# Designing a Minibinder Against an Addiction Module Antitoxin

The target is an addiction module antitoxin from Hyphomicrobiales.

Target sequence: MVLETTRFDVLDHLKTPEERVAYLEAAFEDGDPSLIAHALGDVARSIGMTTVAKEAGITREALYRSLSENGDPKLSTLLGVMKALGLHLSVTATDKRAA

Starting binder: MSRINFFLKLFKKALKSKNEAIREDGRIFKLAAKMFLRLIDEYGEEDFKEKLKEVIKDWIDFFKENGLLDKKEDDDEDVEEMYEFLKDNRELFR

Modelled complex:
Amino acid sequence: MVLETTRFDVLDHLKTPEERVAYLEAAFEDGDPSLIAHALGDVARSIGMTTVAKEAGITREALYRSLSENGDPKLSTLLGVMKALGLHLSVTATDKRAA
Amino acid sequence: MSRINFFLKLFKKALKSKNEAIREDGRIFKLAAKMFLRLIDEYGEEDFKEKLKEVIKDWIDFFKENGLLDKKEDDDEDVEEMYEFLKDNRELFR
């Protein structure tokens, strides 16, 4: 993820709560932790890293590292960011989606 | 229909690329496409059709920049055909 990825940025399309939720749902459906962290970072940047960090009760630098480094934030960081985004995680039993 | 199959092969190839940057970018375009398909399902095409077409255009541009398509090619018909195909074939993004 080096220089060329700035061209493929999705931020212009993450302006409304509905768009942000739909993006995150796609990421969680995929299930890869690094992709989920990246998607949370995209949404946080679309809102403002300073704003999200304030709402999550951490520094901007800590938020940046959690969503940028290795793409594997701690569970407490994930939940804090979700709360700062005004989102609640819930679980549903898996049905046979591909059937 | 053959152009659709060609783009699908390129897309799948990008998702399995040994180049980490190409693979990661492909996954982000996949998420963006799935996002707008979800929004179209919930709220209809009126507000989101053109946004999904922009994502498809960006994906085609990605192929051009990676040398998989001619940079001078006009994409408008391909974008429209791909849009209609993705609306009907969501399972390809599982």

Every structure and every binding effect described here is a computed prediction, and none has been measured.

## Round 1: L31A + K34L

The starting design is the first reference, and this round makes two replacements on the binder's helix 2, L31A and K34L. Together they are predicted to be harmful. In the reference, L31 fills a patch formed by the target's Y23, A26, A27 and L35, while K34 forms a salt bridge with the target's E29. A31 keeps only Y23, and L34 has just a slight contact with A26. The likely reason is lost hydrophobic surface and lost charge pairing, though the two cannot be separated. The reference stays.

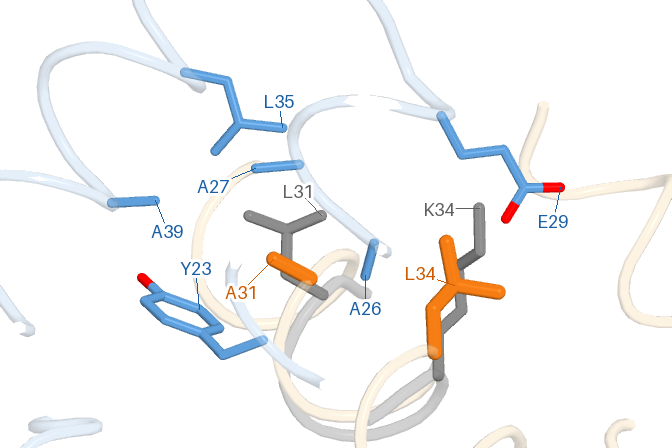
Close-up of L31A and K34L near the target's Y23, A26, A27, E29 and L35, with the old side chains gray, the new ones orange and the target's residues blue. Dashes in these pictures mark polar contacts in a single prediction; the discussion ignores those that don't recur across predictions.

## Round 2: R27H + L39W

Both replacements, R27H and L39W, are again on helix 2. Predicted affinity falls sharply. In the reference, R27 pairs with the target's D32 and lies against L35, while L39 sits against E18, E19 and A22. The changed design gives no pose reliable enough to read, so the contacts cannot say why. The bulk of tryptophan may be a poor fit where leucine sat, but that is only a guess. The reference is unchanged.

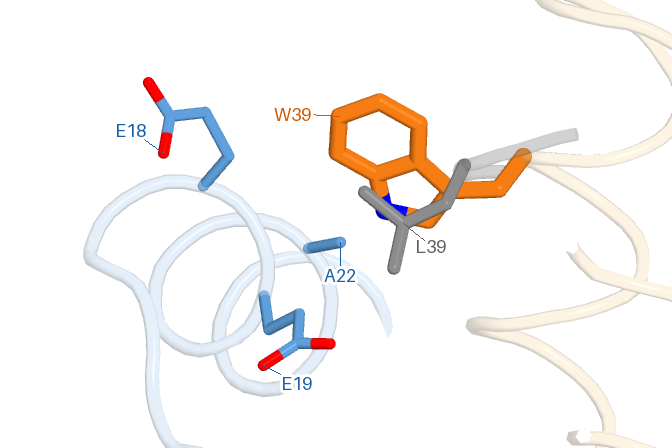
Close-up of L39W beside the target's E18, E19 and A22.

## Round 3: L31N + E54M

L31N returns to the helix 2 patch, and E54M alters helix 3. Predicted affinity stays about level with the reference. The side chain of N31 hydrogen-bonds to the backbone of the target's Y23 and A27 and still touches Y23, A26 and A27, though not L35. M54 gains contact with H13, where E54 had very little. These new contacts may offset the lost leucine surface, but the round does not show which replacement matters. Neither is carried forward.

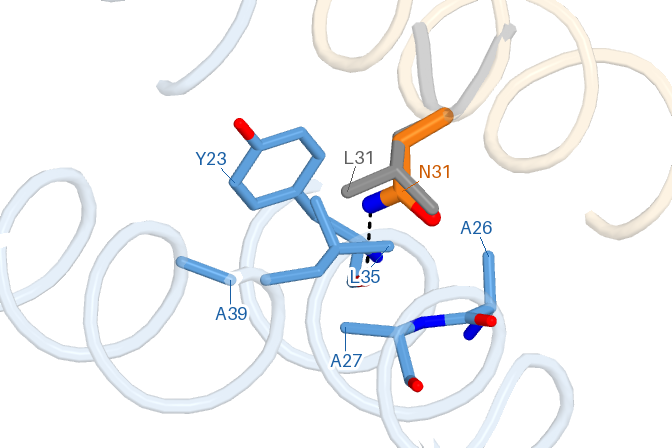
Close-up of L31N among the target's Y23, A26, A27 and L35.

## Round 4: I28L + L39Q

This round combines I28L and L39Q, both on helix 2. The pair is expected to reduce affinity by a large margin. In the reference, I28 rests on the target's H38 and L39 on E18, E19 and A22. No trustworthy pose emerges for the new design, so its contacts explain nothing directly. Glutamine's polarity may suit the L39 site less well than leucine, but I28L could also contribute. The reference holds.

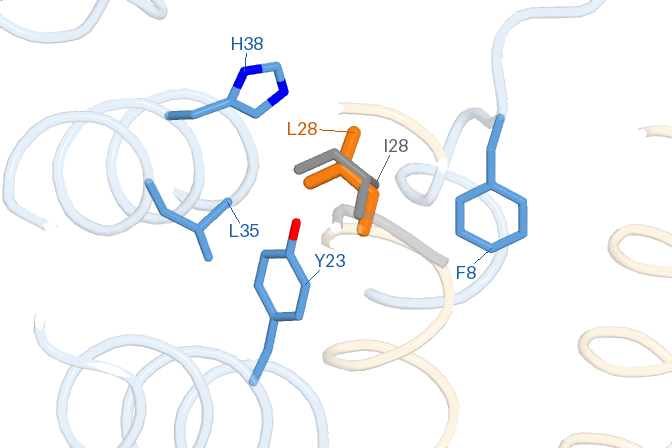
Close-up of I28L near the target's F8, Y23, L35 and H38.

## Round 5: A21R + R38P

A21R and R38P fall at two places on helix 2. Predicted affinity falls. A21 has no lasting contact in the reference, whereas R21 lies against the target's R7, a residue of the same charge. R38 starts out paired with E25 and E29, and P38 reaches nothing on the target. A plausible reading is that one change adds repulsion while the other removes attraction, although E24 of the binder does gain a salt bridge with R7. The reference remains in place.

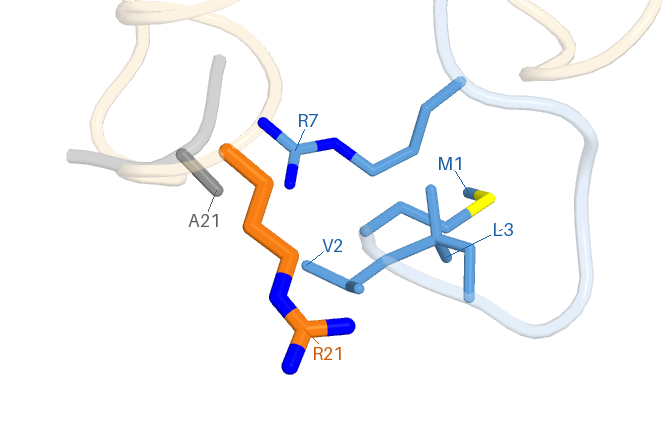
Close-up of A21R by the target's M1, V2, L3 and R7.

## Round 6: K34M + L39Y

Here K34M and L39Y are made together on helix 2. The combination is predicted to be very harmful. K34 normally pairs with the target's E29, and L39 lies along E18, E19 and A22. The model is too uncertain to show where M34 and Y39 go. Methionine cannot replace lysine's charge, which may be part of the loss, but the contacts do not settle it. The reference is kept.

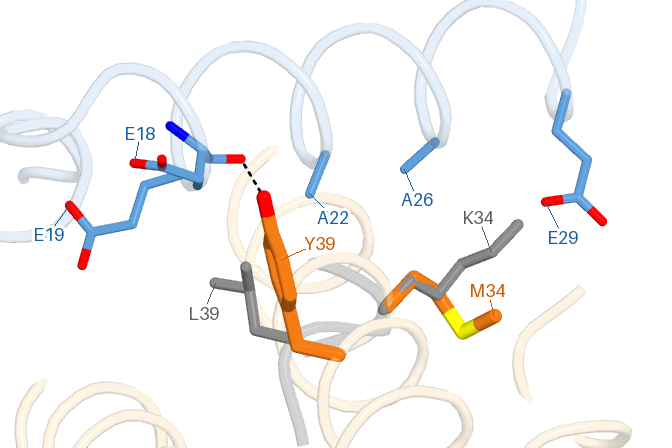
Close-up of K34M and L39Y near the target's E18, E19, A22, A26 and E29.

## Round 7: L39P + F48N

L39P is on helix 2 and F48N on helix 3. Predicted affinity drops steeply. P39 makes no lasting contact with the target, so the contacts of L39 with E18, E19 and A22 disappear, and the binder's M35 also loses H13. F48 does not touch the target before or after its replacement. The lost surface at position 39 probably matters, though an indirect effect of F48N cannot be excluded. The reference does not change.

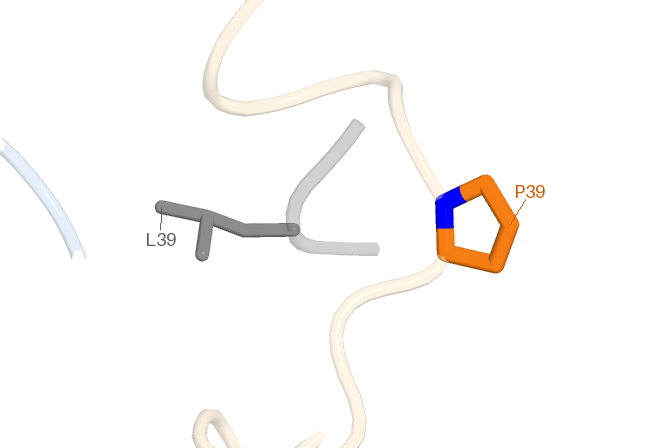
Close-up of L39P, with the old binder laid onto the new pose and no target residue close enough to be drawn.

## Round 8: E24L + D47K

The replacements are E24L on helix 2 and D47K on helix 3. Predicted affinity rises, and this design becomes the new reference. E24 has only a faint contact with the target's H38, while L24 rests on it more fully. D47 touches nothing, but K47 forms a salt bridge with E18. Added hydrophobic contact and a new charge pair may both help, and the round cannot divide the credit. From here on, the reference carries L24 and K47.

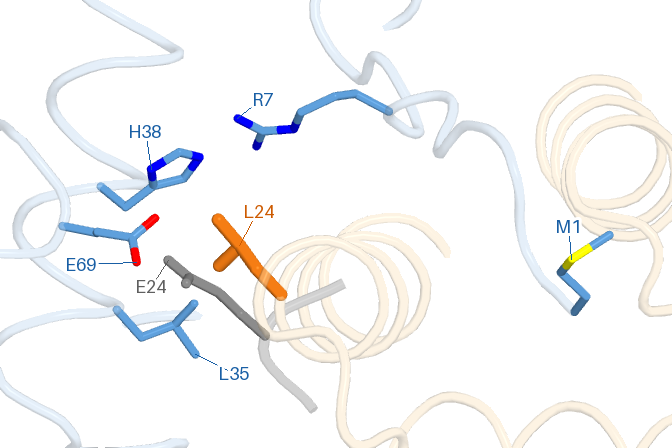
Close-up of E24L near the target's M1, R7, L35, H38 and E69.

## Round 9: F36M + K51L

F36M is on helix 2 and K51L on helix 3. The pair is expected to reduce affinity. F36 touches the target's H13 and E19, whereas M36 keeps only H13. K51 forms a salt bridge with E19, and L51 merely grazes it. Losing a positive charge beside an acidic residue is a likely cost, even though the binder's R38 and Y43 gain contacts with A22 and E18. The reference keeps F36 and K51.

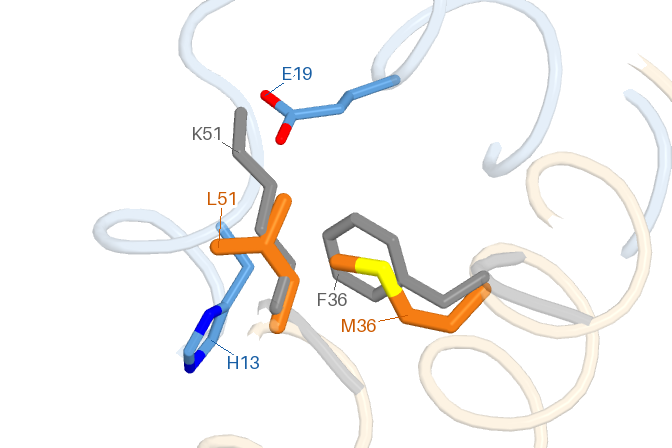
Close-up of F36M and K51L by the target's H13 and E19.

## Round 10: L31K + K34V

On helix 2, L31K adds a charge while K34V removes one. Together they are predicted to be strongly harmful. K31 pairs with the target's D30 and still touches Y23, A26 and L35, but not A27. V34 gains A26 and gives up the salt bridge with E29. Elsewhere, K47 loses its pairing with E18. The new bridge apparently does not make up for the losses, though no single one can be blamed. The reference stands.

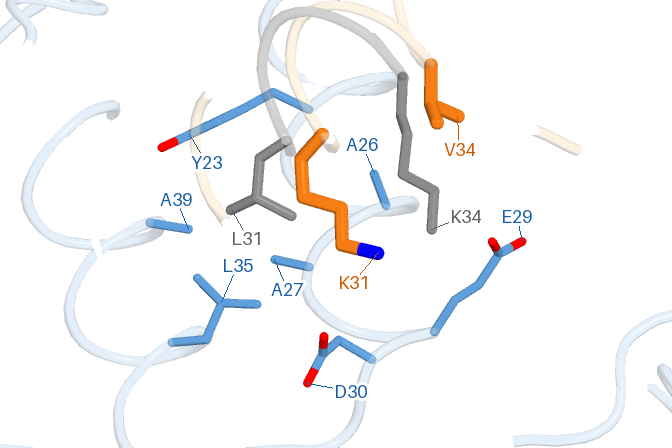
Close-up of L31K and K34V near the target's Y23, A26, E29, D30 and L35.

## Round 11: D25F + L31A

D25F and L31A both change helix 2. Predicted affinity falls far below the reference. D25 forms a salt bridge with the target's R7, and its side chain hydrogen-bonds to the backbone of F8; F25 has no lasting contact. A31 again keeps only Y23 from the leucine's patch. The loss of charge and of hydrophobic surface may both count, and the binder's F62 also moves off F8. Neither replacement is kept.

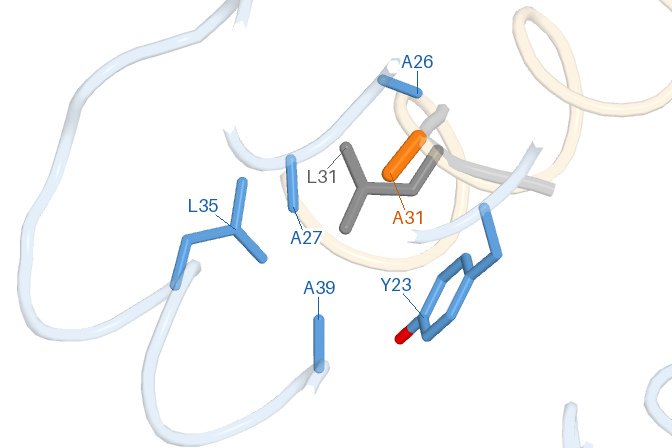
Close-up of L31A near the target's Y23, A26, A27 and L35.

## Round 12: L24E + D25S

L24E restores the starting residue at position 24, and D25S changes its neighbor. The pair is predicted to be close to neutral. E24 still touches the target's H38 but now sits near E69, which has the same charge. S25 keeps F8 and loses the salt bridge with R7. Gains elsewhere, including a pairing of the binder's K30 with D30, may balance these losses. The reference retains L24 and D25.

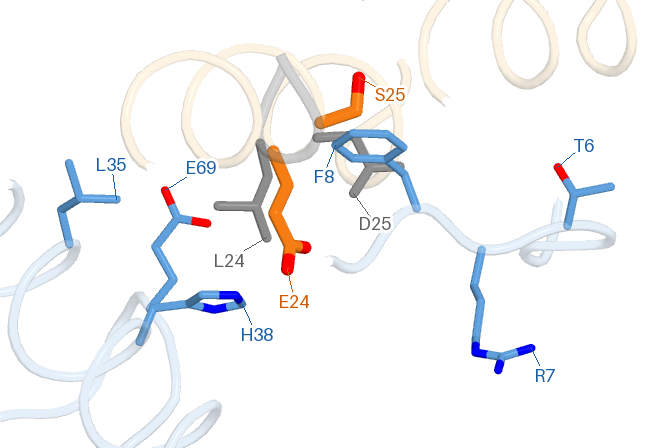
Close-up of L24E and D25S near the target's R7, F8, H38 and E69.

## Round 13: Y43Q + D58S

Y43Q is on helix 2 and D58S on helix 3. Predicted affinity barely shifts. Y43 makes only a light contact with the target's E18, while Q43 hydrogen-bonds to it. S58, like D58, lies against F8 and hydrogen-bonds to H13. Small polar side chains seem able to keep that last contact, which fits the flat result. The reference is not replaced.

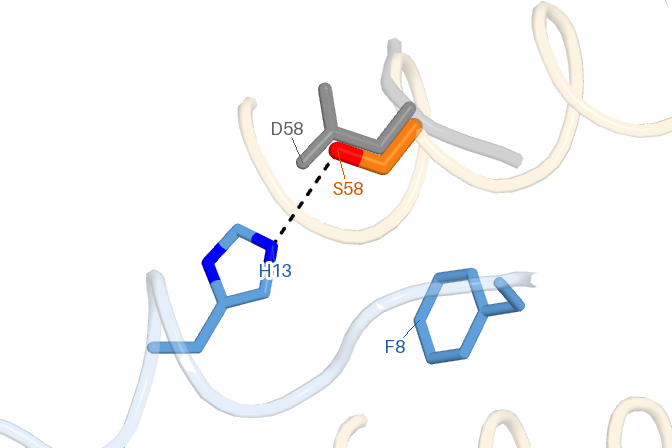
Close-up of D58S by the target's F8 and H13.

## Round 14: K51M + D58N

Both replacements, K51M and D58N, are on helix 3. They are predicted to be harmful as a pair. M51 has little contact with the target's E19, where K51 forms a salt bridge. N58 still touches F8 but loses the hydrogen bond to H13, and the binder's D25 loses its pairing with R7. The missing charge at position 51 is a reasonable suspect, not a proven one. The reference is retained.

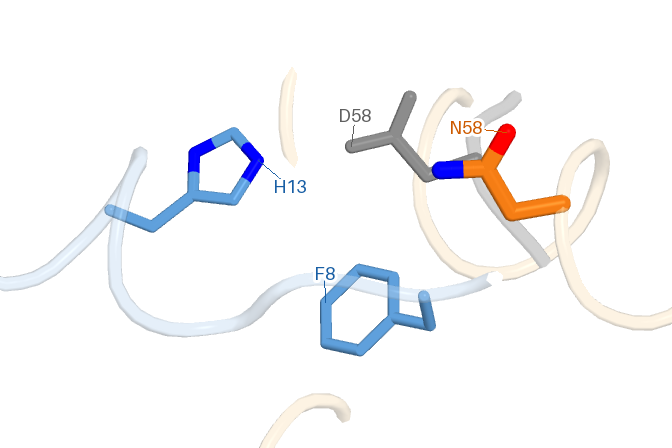
Close-up of D58N by the target's F8 and H13.

## Round 15: R38M + V55S

R38M is on helix 2 and V55S on helix 3. Predicted affinity declines. M38 touches the target's E25 and A26, but the salt bridges that R38 makes with E25 and E29 are gone. V55 rests on H13, whereas S55 touches F8 and H13 only lightly. Lost charge and lost hydrophobic surface are both plausible causes. The reference keeps R38 and V55.

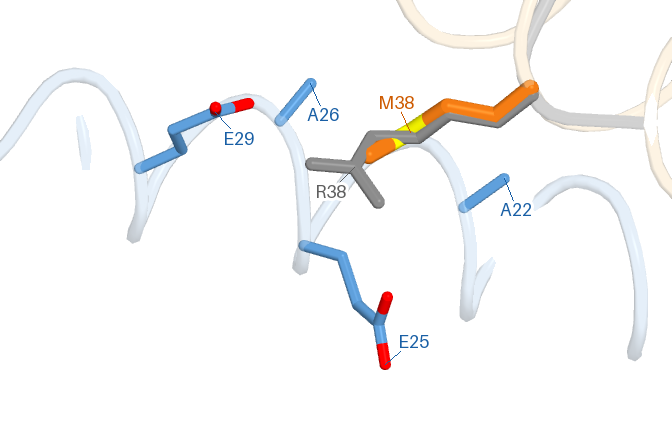
Close-up of R38M near the target's A22, E25, A26 and E29.

## Round 16: F29Y + L39E

F29Y and L39E are both on helix 2. The combination is expected to reduce affinity greatly. Y29 still touches the target's F8, as F29 does. E39 keeps A22 but loses contact with E18 and E19. Placing a negative charge near two acidic residues is probably unfavorable, though F29Y is not tested separately. The reference is unaltered.

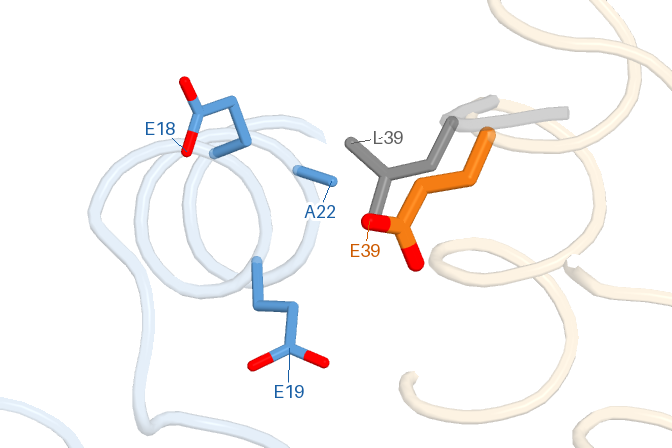
Close-up of L39E by the target's E18, E19 and A22.

## Round 17: L31Y + V55F

L31Y on helix 2 and V55F on helix 3 both bring in larger aromatic side chains. Predicted affinity falls heavily. Y31 touches the target's Y23, A27, D30 and L35 and hydrogen-bonds to D30, but loses A26. F55 keeps H13 and adds F8. With so many contacts present, the direct ones do not explain the result; extra bulk may disturb the fit, as K47 loses its pairing with E18. The reference persists.

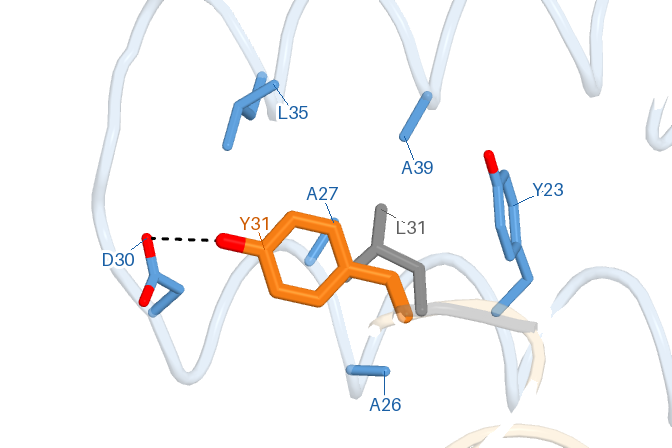
Close-up of L31Y near the target's Y23, A26, A27, D30 and L35.

## Round 18: M35A + D61L

M35A shortens a side chain on helix 2, and D61L changes helix 3. The pair is expected to enhance affinity, and the design becomes the new reference. M35 touches the target's H13, L14, E19, A22 and Y23, while A35 keeps only A22 and Y23. Position 61 has no lasting contact either way. The contacts therefore do not explain the gain, though a smaller side chain may ease crowding. A35 and L61 now join L24 and K47.

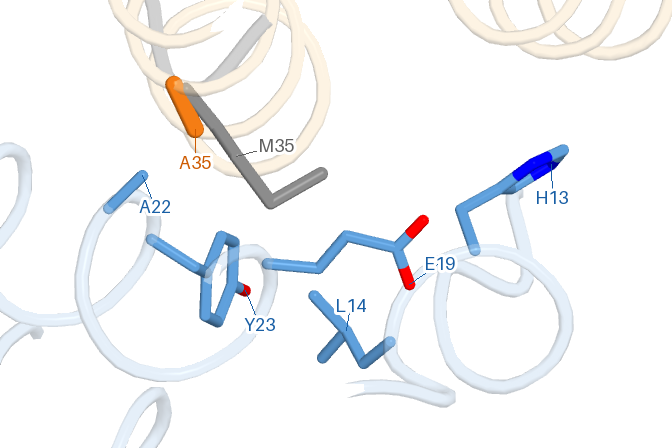
Close-up of M35A near the target's H13, L14, E19, A22 and Y23.

## Round 19: A35L + D58E

A35L puts a larger side chain back on helix 2, and D58E lengthens the acid on helix 3. Predicted affinity falls. L35 touches the target's E19, A22 and Y23, and E58 keeps both F8 and the hydrogen bond to H13. Yet the binder's W59 and F62 lose F8, and F62 also loses R7. Greater size at one or both positions may upset this packing. The reference remains.

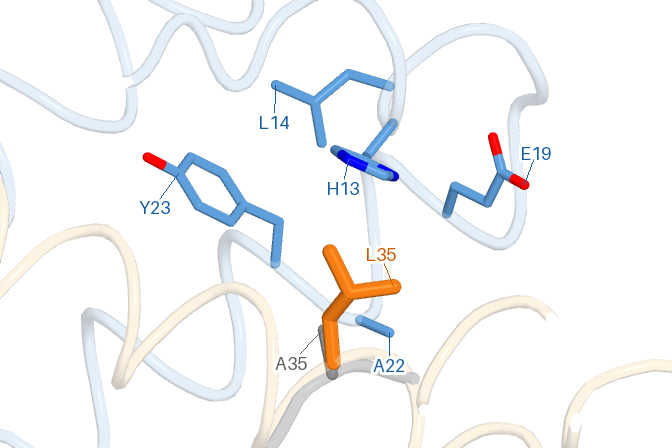
Close-up of A35L near the target's H13, L14, E19, A22 and Y23.

## The best design

The overall best is the reference from round 18, which differs from the start by E24L, D47K, M35A and D61L. It is predicted to bind better than the starting design.

Final binder: MSRINFFLKLFKKALKSKNEAIRLDGRIFKLAAKAFLRLIDEYGEEKFKEKLKEVIKDWILFFKENGLLDKKEDDDEDVEEMYEFLKDNRELFR

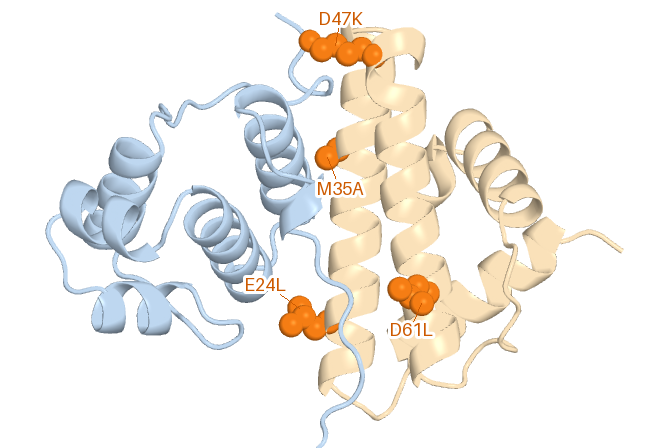
The whole final complex, with the target pale blue, the binder pale orange and the side chains that differ from the start shown as orange spheres.

## What this target wants from a binder

The predictions favor a helix 2 that sets hydrophobic side chains between positive ones. Position 39 gives the most consistent signal: leucine is favored beside the target's E18, E19 and A22, and W, Q, Y, P and E all come with large predicted losses. Each had a partner, however, so the size of its own effect is unknown. Leucine also looks best at 31, against Y23, A26, A27 and L35. Asparagine may be tolerated there, while the rounds with A, K or Y fare worse.

The target's acidic residues favor lysine at 34 and 51 and arginine at 38, facing E29, E19 and E25 respectively. Uncharged replacements at these positions appear only in losing pairs. Adding arginine at 21, near the target's R7, is best avoided.

Position 35 seems to favor a small side chain, though its partners blur the lesson. On helix 3, valine at 55 is favored over serine or phenylalanine, again with doubt. At 58, aspartate is a sound choice and serine may serve, while the rounds with asparagine or glutamate do worse.

L24 and K47 arrive together in a better design, but their separate value is uncertain. Returning to E24 alongside D25S changes little, and the final model no longer shows K47 paired with E18. More contacts do not always mean stronger predicted binding: M35A gives up several in a pair that improves the design.